# Mutating a minibinder against a Rhodococcus nuclear transport factor 2 family protein

The target, a nuclear transport factor 2 family protein from Rhodococcus: MHNNEQAVRALYNAWNVRDLTAWVDAFTPDATWTNVPSGENFTGPEGMEQNYTNWNVPFPDGQVIDITVLSGDDFAVAQFTSSGINKGPMPTANGTVPATNKALAVPFCDVHRLIDGRISATHRYWDNASVIDALGL

The starting binder, 65 residues long: MNIEEVLERLRKKFSGLEPKVLELALVSVEAQYEGNEELGIEVTEESLEEIFKVYARYFARILFN

The two are predicted to dock like this:
Amino acid sequence: MHNNEQAVRALYNAWNVRDLTAWVDAFTPDATWTNVPSGENFTGPEGMEQNYTNWNVPFPDGQVIDITVLSGDDFAVAQFTSSGINKGPMPTANGTVPATNKALAVPFCDVHRLIDGRISATHRYWDNASVIDALGL
Amino acid sequence: MNIEEVLERLRKKFSGLEPKVLELALVSVEAQYEGNEELGIEVTEESLEEIFKVYARYFARILFN
């Protein structure tokens, strides 16, 4: 029997301690990830690394805090605060811009589907207007 | 650790990369070094090289995919 809450909390721990290998290993080989506000989609281990790196490059000290998880037999929903300082370069549609050094602390919600204790699909939601406002973009 | 010397060694070792990729990866490695120190995560020259390789393929994909 798989504890889907524990699996999802381990994903966020992997991020918080910057363990990319553990992050990628949390997913099934054909897993998908959708960042809903941006429309970005990622598939497979390369995609999970890409998604991790999309967040890690601009926020090298970023942390997921205040995690609440609701789970069932084949899903888990995590609500948390994503926080950090924009200390790294930030890719944008118009090119990569220098770090702003501004702080971010924004509520996120991840909806995960799981198979045998590994994540097979994630949809991530956040208020993108809050991110833009916090970073002065 | 002398981060400037580490970045210089990475620049030389990976000088065959596209210049824009190399520059963005080096800037990002420096930022990650600072972030890891703030978080209390151990940093070695070996770990920074592994991080650099991740960042280099990341920026290559963004700029040329």

All structures and binding outcomes here come from computation rather than measurement.

The binder meets the site mainly through two helices. From helix 3, Y55 and Y58 lie against the target's T53 and V57 and hydrogen-bond to its N56 and N54, respectively. Helix 2 reaches target loops around P60 and P89, and its Q32 hydrogen-bonds to the target's N56 and P60 backbone. Each step mutates the best design so far, called the parent.

## Step 1: R to Q at position 61

The model suggests that this mutation leaves affinity far lower. The binder's R61, in helix 3, only grazes the target's E46 and Q50. Glutamine still brushes Q50 but has no charge to attract E46. Elsewhere, binder V54 loses target L20 and E49 while binder A31 gains target K87, so a shift in the interface may contribute.

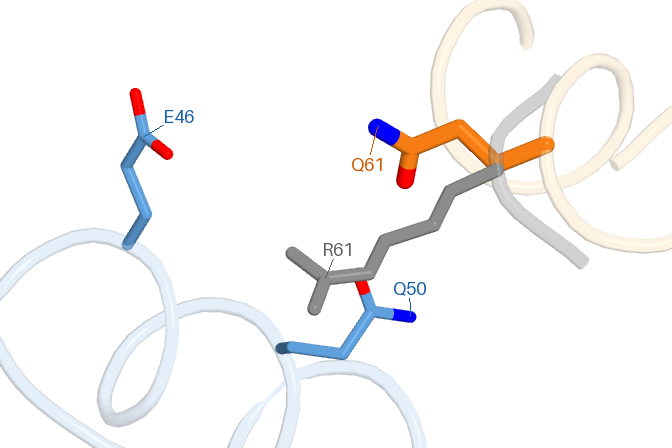
R to Q at position 61, with the old side chain gray, the new one orange and target E46 and Q50 blue. In every panel, a dashed line is a polar contact in that particular model; only those that persist from model to model count as bonds in the text.

## Step 2: V to F at position 54

With this mutation, predicted binding worsens greatly. The helix 3 valine rests against the target's L20 and E49, whereas phenylalanine meets T53 instead. Binder Q32 also loses its hold on target P60, and binder I41 leaves target V17. The ring may be too bulky to fit without displacing its neighbours.

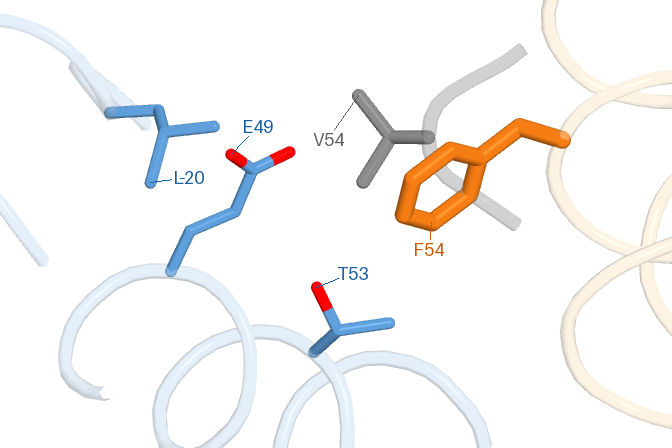
V to F at position 54, beside target L20, E49 and T53.

## Step 3: Y to L at position 58

Relative to the parent, computed affinity decreases sharply. The tyrosine touches the target's Q50, T53, N54, V57 and P91. Leucine offers neither a broad ring nor a hydroxyl for N54, which may be why this variant cannot be placed reliably.

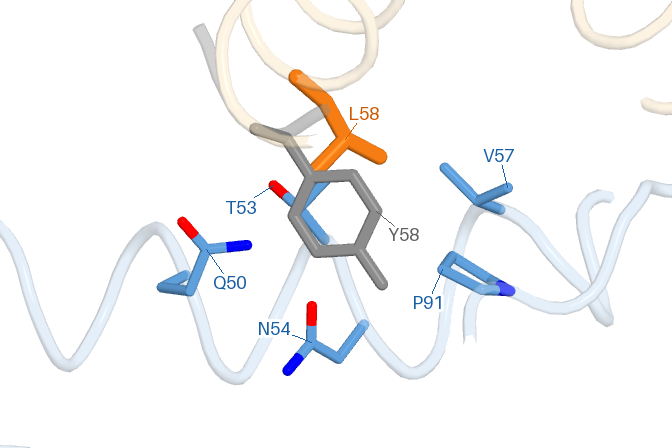
Y to L at position 58, among target T53, N54, V57 and P91.

## Step 4: S to A at position 28, N to F at 36, A to S at 56

These mutations leave modelled affinity much lower. In helix 2, light touches become closer packing, with A28 on target P89 and F36 on target R18. Binder position 56 makes no lasting contact either way, and binder V54 again loses target L20 and E49. New packing need not mean a better design, though no single mutation can be blamed.

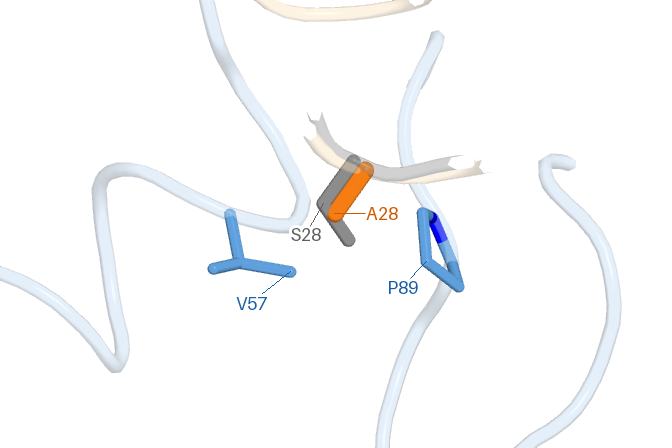
S to A at position 28, near target V57 and P89.

## Step 5: I to D at position 41, R to H at 57, I to W at 62

Here binding is predicted to worsen severely, with no dependable placement. In the parent, loop residue I41 lies against target V17 and R18, while helix 3 pairs R57 with target E49 in a salt bridge and sets I62 on target P91. Lost nonpolar contact, weaker charge pairing or tryptophan's bulk could each contribute.

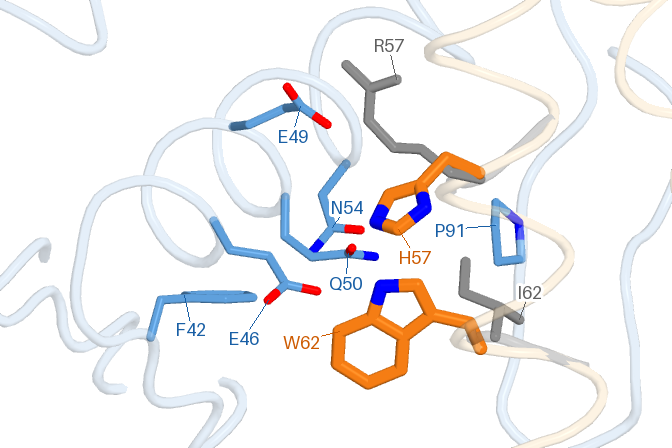
I to W at position 62 and R to H at 57, overlaid on the parent's pose near target E49 and P91.

## Step 6: I to H at position 41, Y to L at 55, Y to T at 58

Expected affinity falls far below the parent's, and the binder's position is uncertain. Both tyrosines that hydrogen-bond to the target's N54 and N56 are gone, a plausible cause that cannot be separated from the more polar loop residue.

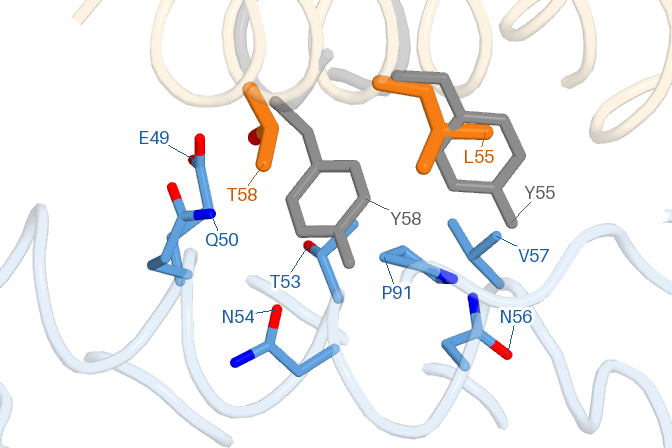
Y to T at position 58 and Y to L at 55, overlaid on the parent's pose near target N54 and N56.

## Step 7: A to L at position 31, N to F at 36, L to V at 39

The model puts affinity much lower and settles on no clear arrangement. In helix 2, the larger residue at 31 might crowd the target's P60, K87 and G88, while valine at 39 might fall short of its D61 and Q63. The effect of binder F36 again remains unresolved.

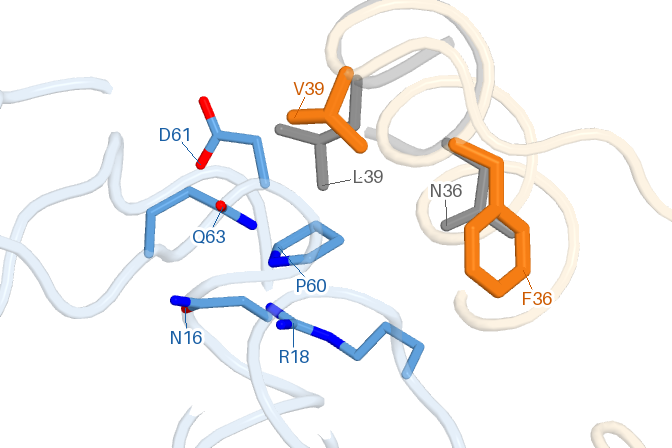
L to V at position 39 and N to F at 36, near target R18, P60, D61 and Q63.

## Step 8: V to A at position 27, I to E at 41, R to H at 57

Computed binding worsens greatly, and the new contacts are uncertain. Alanine offers target P89 less surface than valine does. As in step 5, an acid replaces binder I41 and the arginine facing target E49 is removed, so several causes are possible.

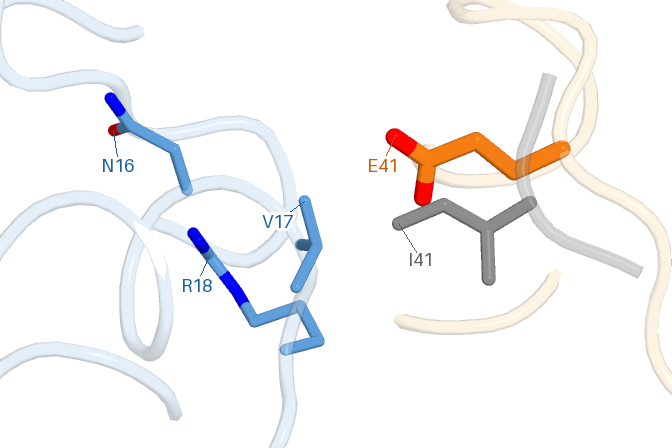
I to E at position 41, overlaid on the parent's pose near target N16, V17 and R18.

## Step 9: L to A at position 39

Predicted affinity decreases steeply, leaving no trustworthy pose. The leucine lies against the target's D61 and Q63. Even polar residues have carbon atoms to pack against, and alanine is probably too short to reach them.

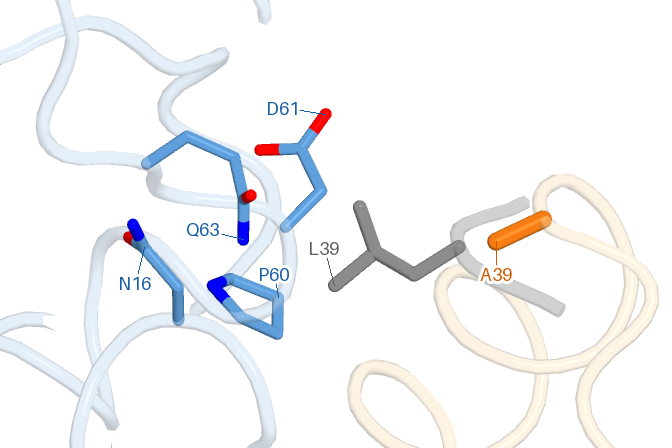
L to A at position 39, overlaid on the parent's pose near target D61 and Q63.

## Step 10: F to I at position 59

The model suggests far lower affinity and cannot seat the variant convincingly. This helix 3 phenylalanine only skims the target's V57 and P89, so its contacts do not explain so large a loss. The ring may support the binder's own fold.

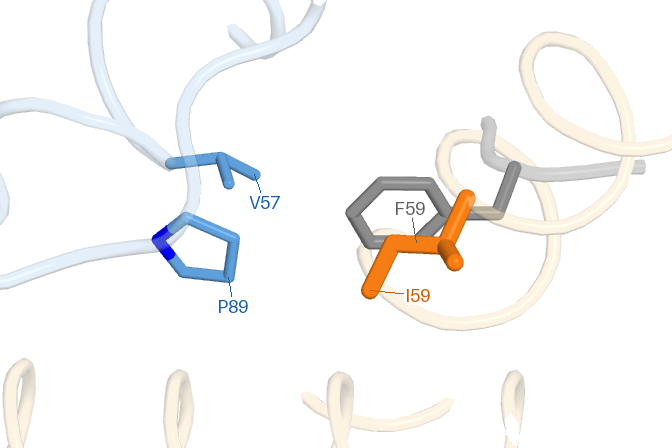
F to I at position 59, near target V57 and P89.

## Step 11: Y to N at position 58

Modelled binding worsens drastically, with no reliable structure of the complex. Asparagine can form hydrogen bonds, but it probably lacks the length to reach target N54 and the surface to cover target V57 and P91.

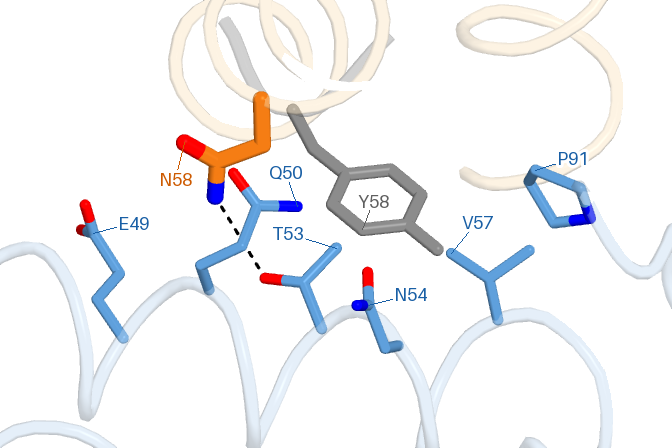
Y to N at position 58, among target T53, N54, V57 and P91.

## Step 12: Y to F at position 58

Against the parent, computed affinity drops sharply and the placement becomes doubtful. Phenylalanine keeps the ring and removes only the hydroxyl, which points to the hydrogen bond with target N54 as important.

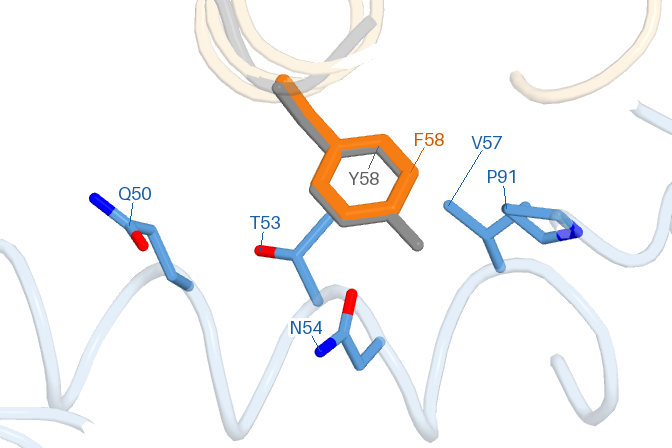
Y to F at position 58, beside target Q50, T53 and N54.

## Step 13: I to L at position 51

The model suggests that this mutation leaves affinity higher than before. Neither side chain at this helix 3 position touches the target consistently, so direct contacts do not explain the gain. Leucine suits helices better than isoleucine and may steady this one. The variant replaces the starting design as parent.

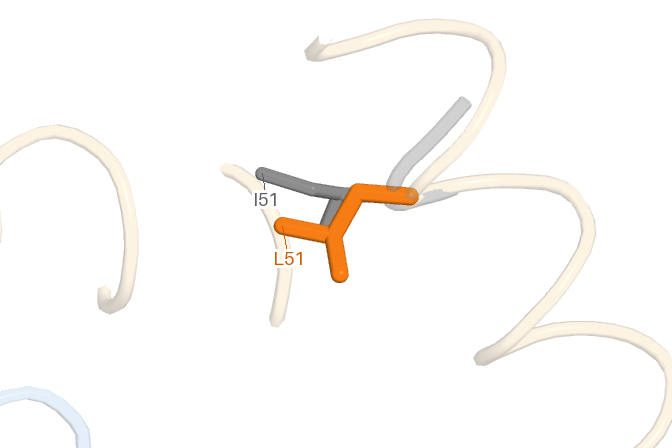
I to L at position 51, with no target residue near enough to draw.

## Step 14: N to K at position 2, G to S at 35, Y to L at 58

Predicted binding becomes much worse, and no convincing pose emerges. In the parent, loop residue N2 has no stable target contact, and G35 in helix 2 just brushes target P60 and D61. Leucine at 58 is the likeliest cause, given its effect alone in step 3.

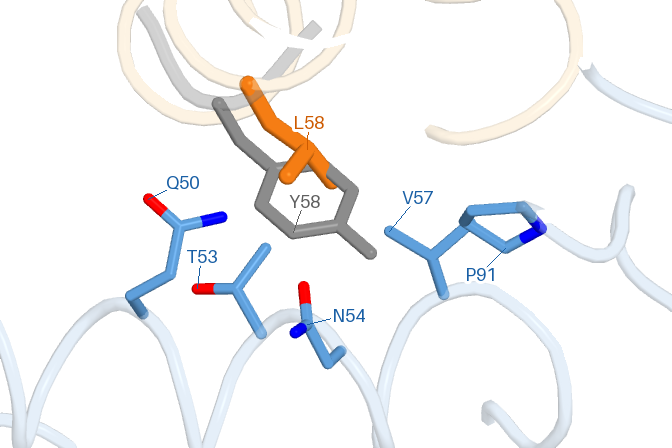
Y to L at position 58, near target T53, N54, V57 and P91.

## Step 15: Y to S at position 58

Expected affinity decreases greatly, and the binder's placement is unresolved. Serine has a hydroxyl but holds it close to the backbone. Together with step 12, this suggests that the site needs both the ring and the hydroxyl it carries out to target N54.

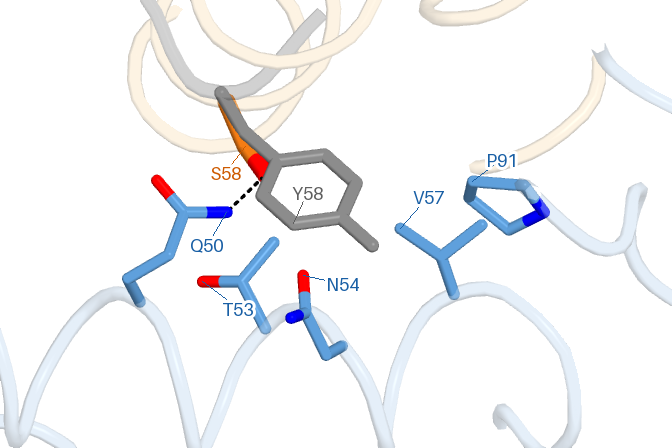
Y to S at position 58, near target T53, N54, V57 and P91.

## Step 16: E to D at position 18, V to I at 27, G to A at 35

These mutations leave modelled affinity higher. Binder loop position 18 still has no lasting target contact, and I27 keeps valine's contact with target P89. Binder A35 sits against target P60 and D61, which glycine hardly reached. Binder Q32 and Y55 also gain packing on target R18 and N56, respectively.

Alanine may fill a small gap and stiffen helix 2, but the credit belongs to the set. All three mutations carry forward.

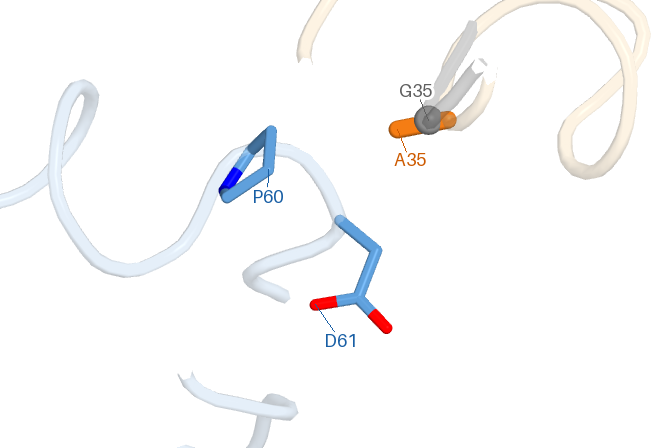
G to A at position 35, beside target P60 and D61.

## Step 17: L to V at position 39

With this mutation, predicted binding worsens. The parent's leucine rests on target D61, whereas valine makes no sustained contact. Binder Q32 loses target R18, and binder I41 loses both V17 and R18. As with alanine in step 9, a shorter side chain seems to loosen this part of the interface. The parent stays.

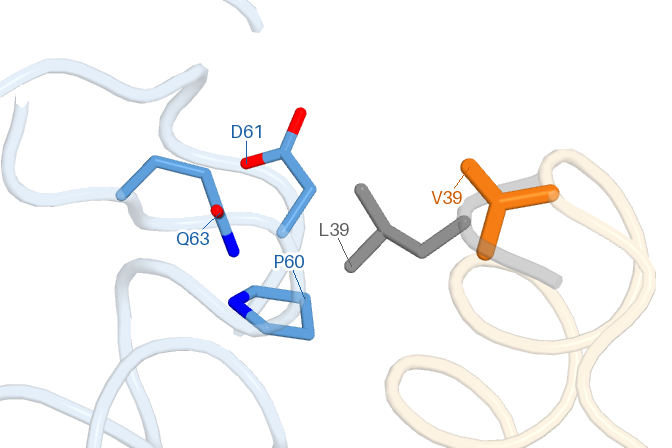
L to V at position 39, near target P60, D61 and Q63.

## What the target wants from a binder

The best design comes from step 16: MNIEEVLERLRKKFSGLDPKVLELALISVEAQYEANEELGIEVTEESLEELFKVYARYFARILFN

It carries D18, I27, A35 and L51, and is predicted to bind far better than the starting design.

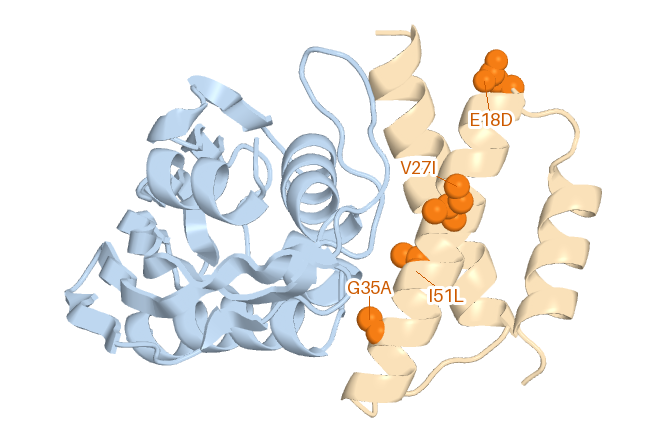
The final complex, with the target pale blue, the binder pale orange and mutated side chains as orange spheres.

The predictions favor tyrosine at binder position 58, its ring against target T53, V57 and P91 and its hydroxyl toward N54. They also favor a compact valine at 54, leucine's reach at 39, phenylalanine at 59, arginine at 61 and, without steady target contact, leucine at 51.

The best model also uses Q32 and Y55 to hydrogen-bond to target N56, and R57 to pair with target E49. Its nonpolar L24, I27, A35 and I62 cover the target's loop prolines, while I41 covers target V17 and R18. None of these binder positions is tested alone.

The predictions argue against replacing the binder's Y58, even conservatively, and against shortening position 39, putting a large ring at 54, or removing the ring at 59 or the charge at 61.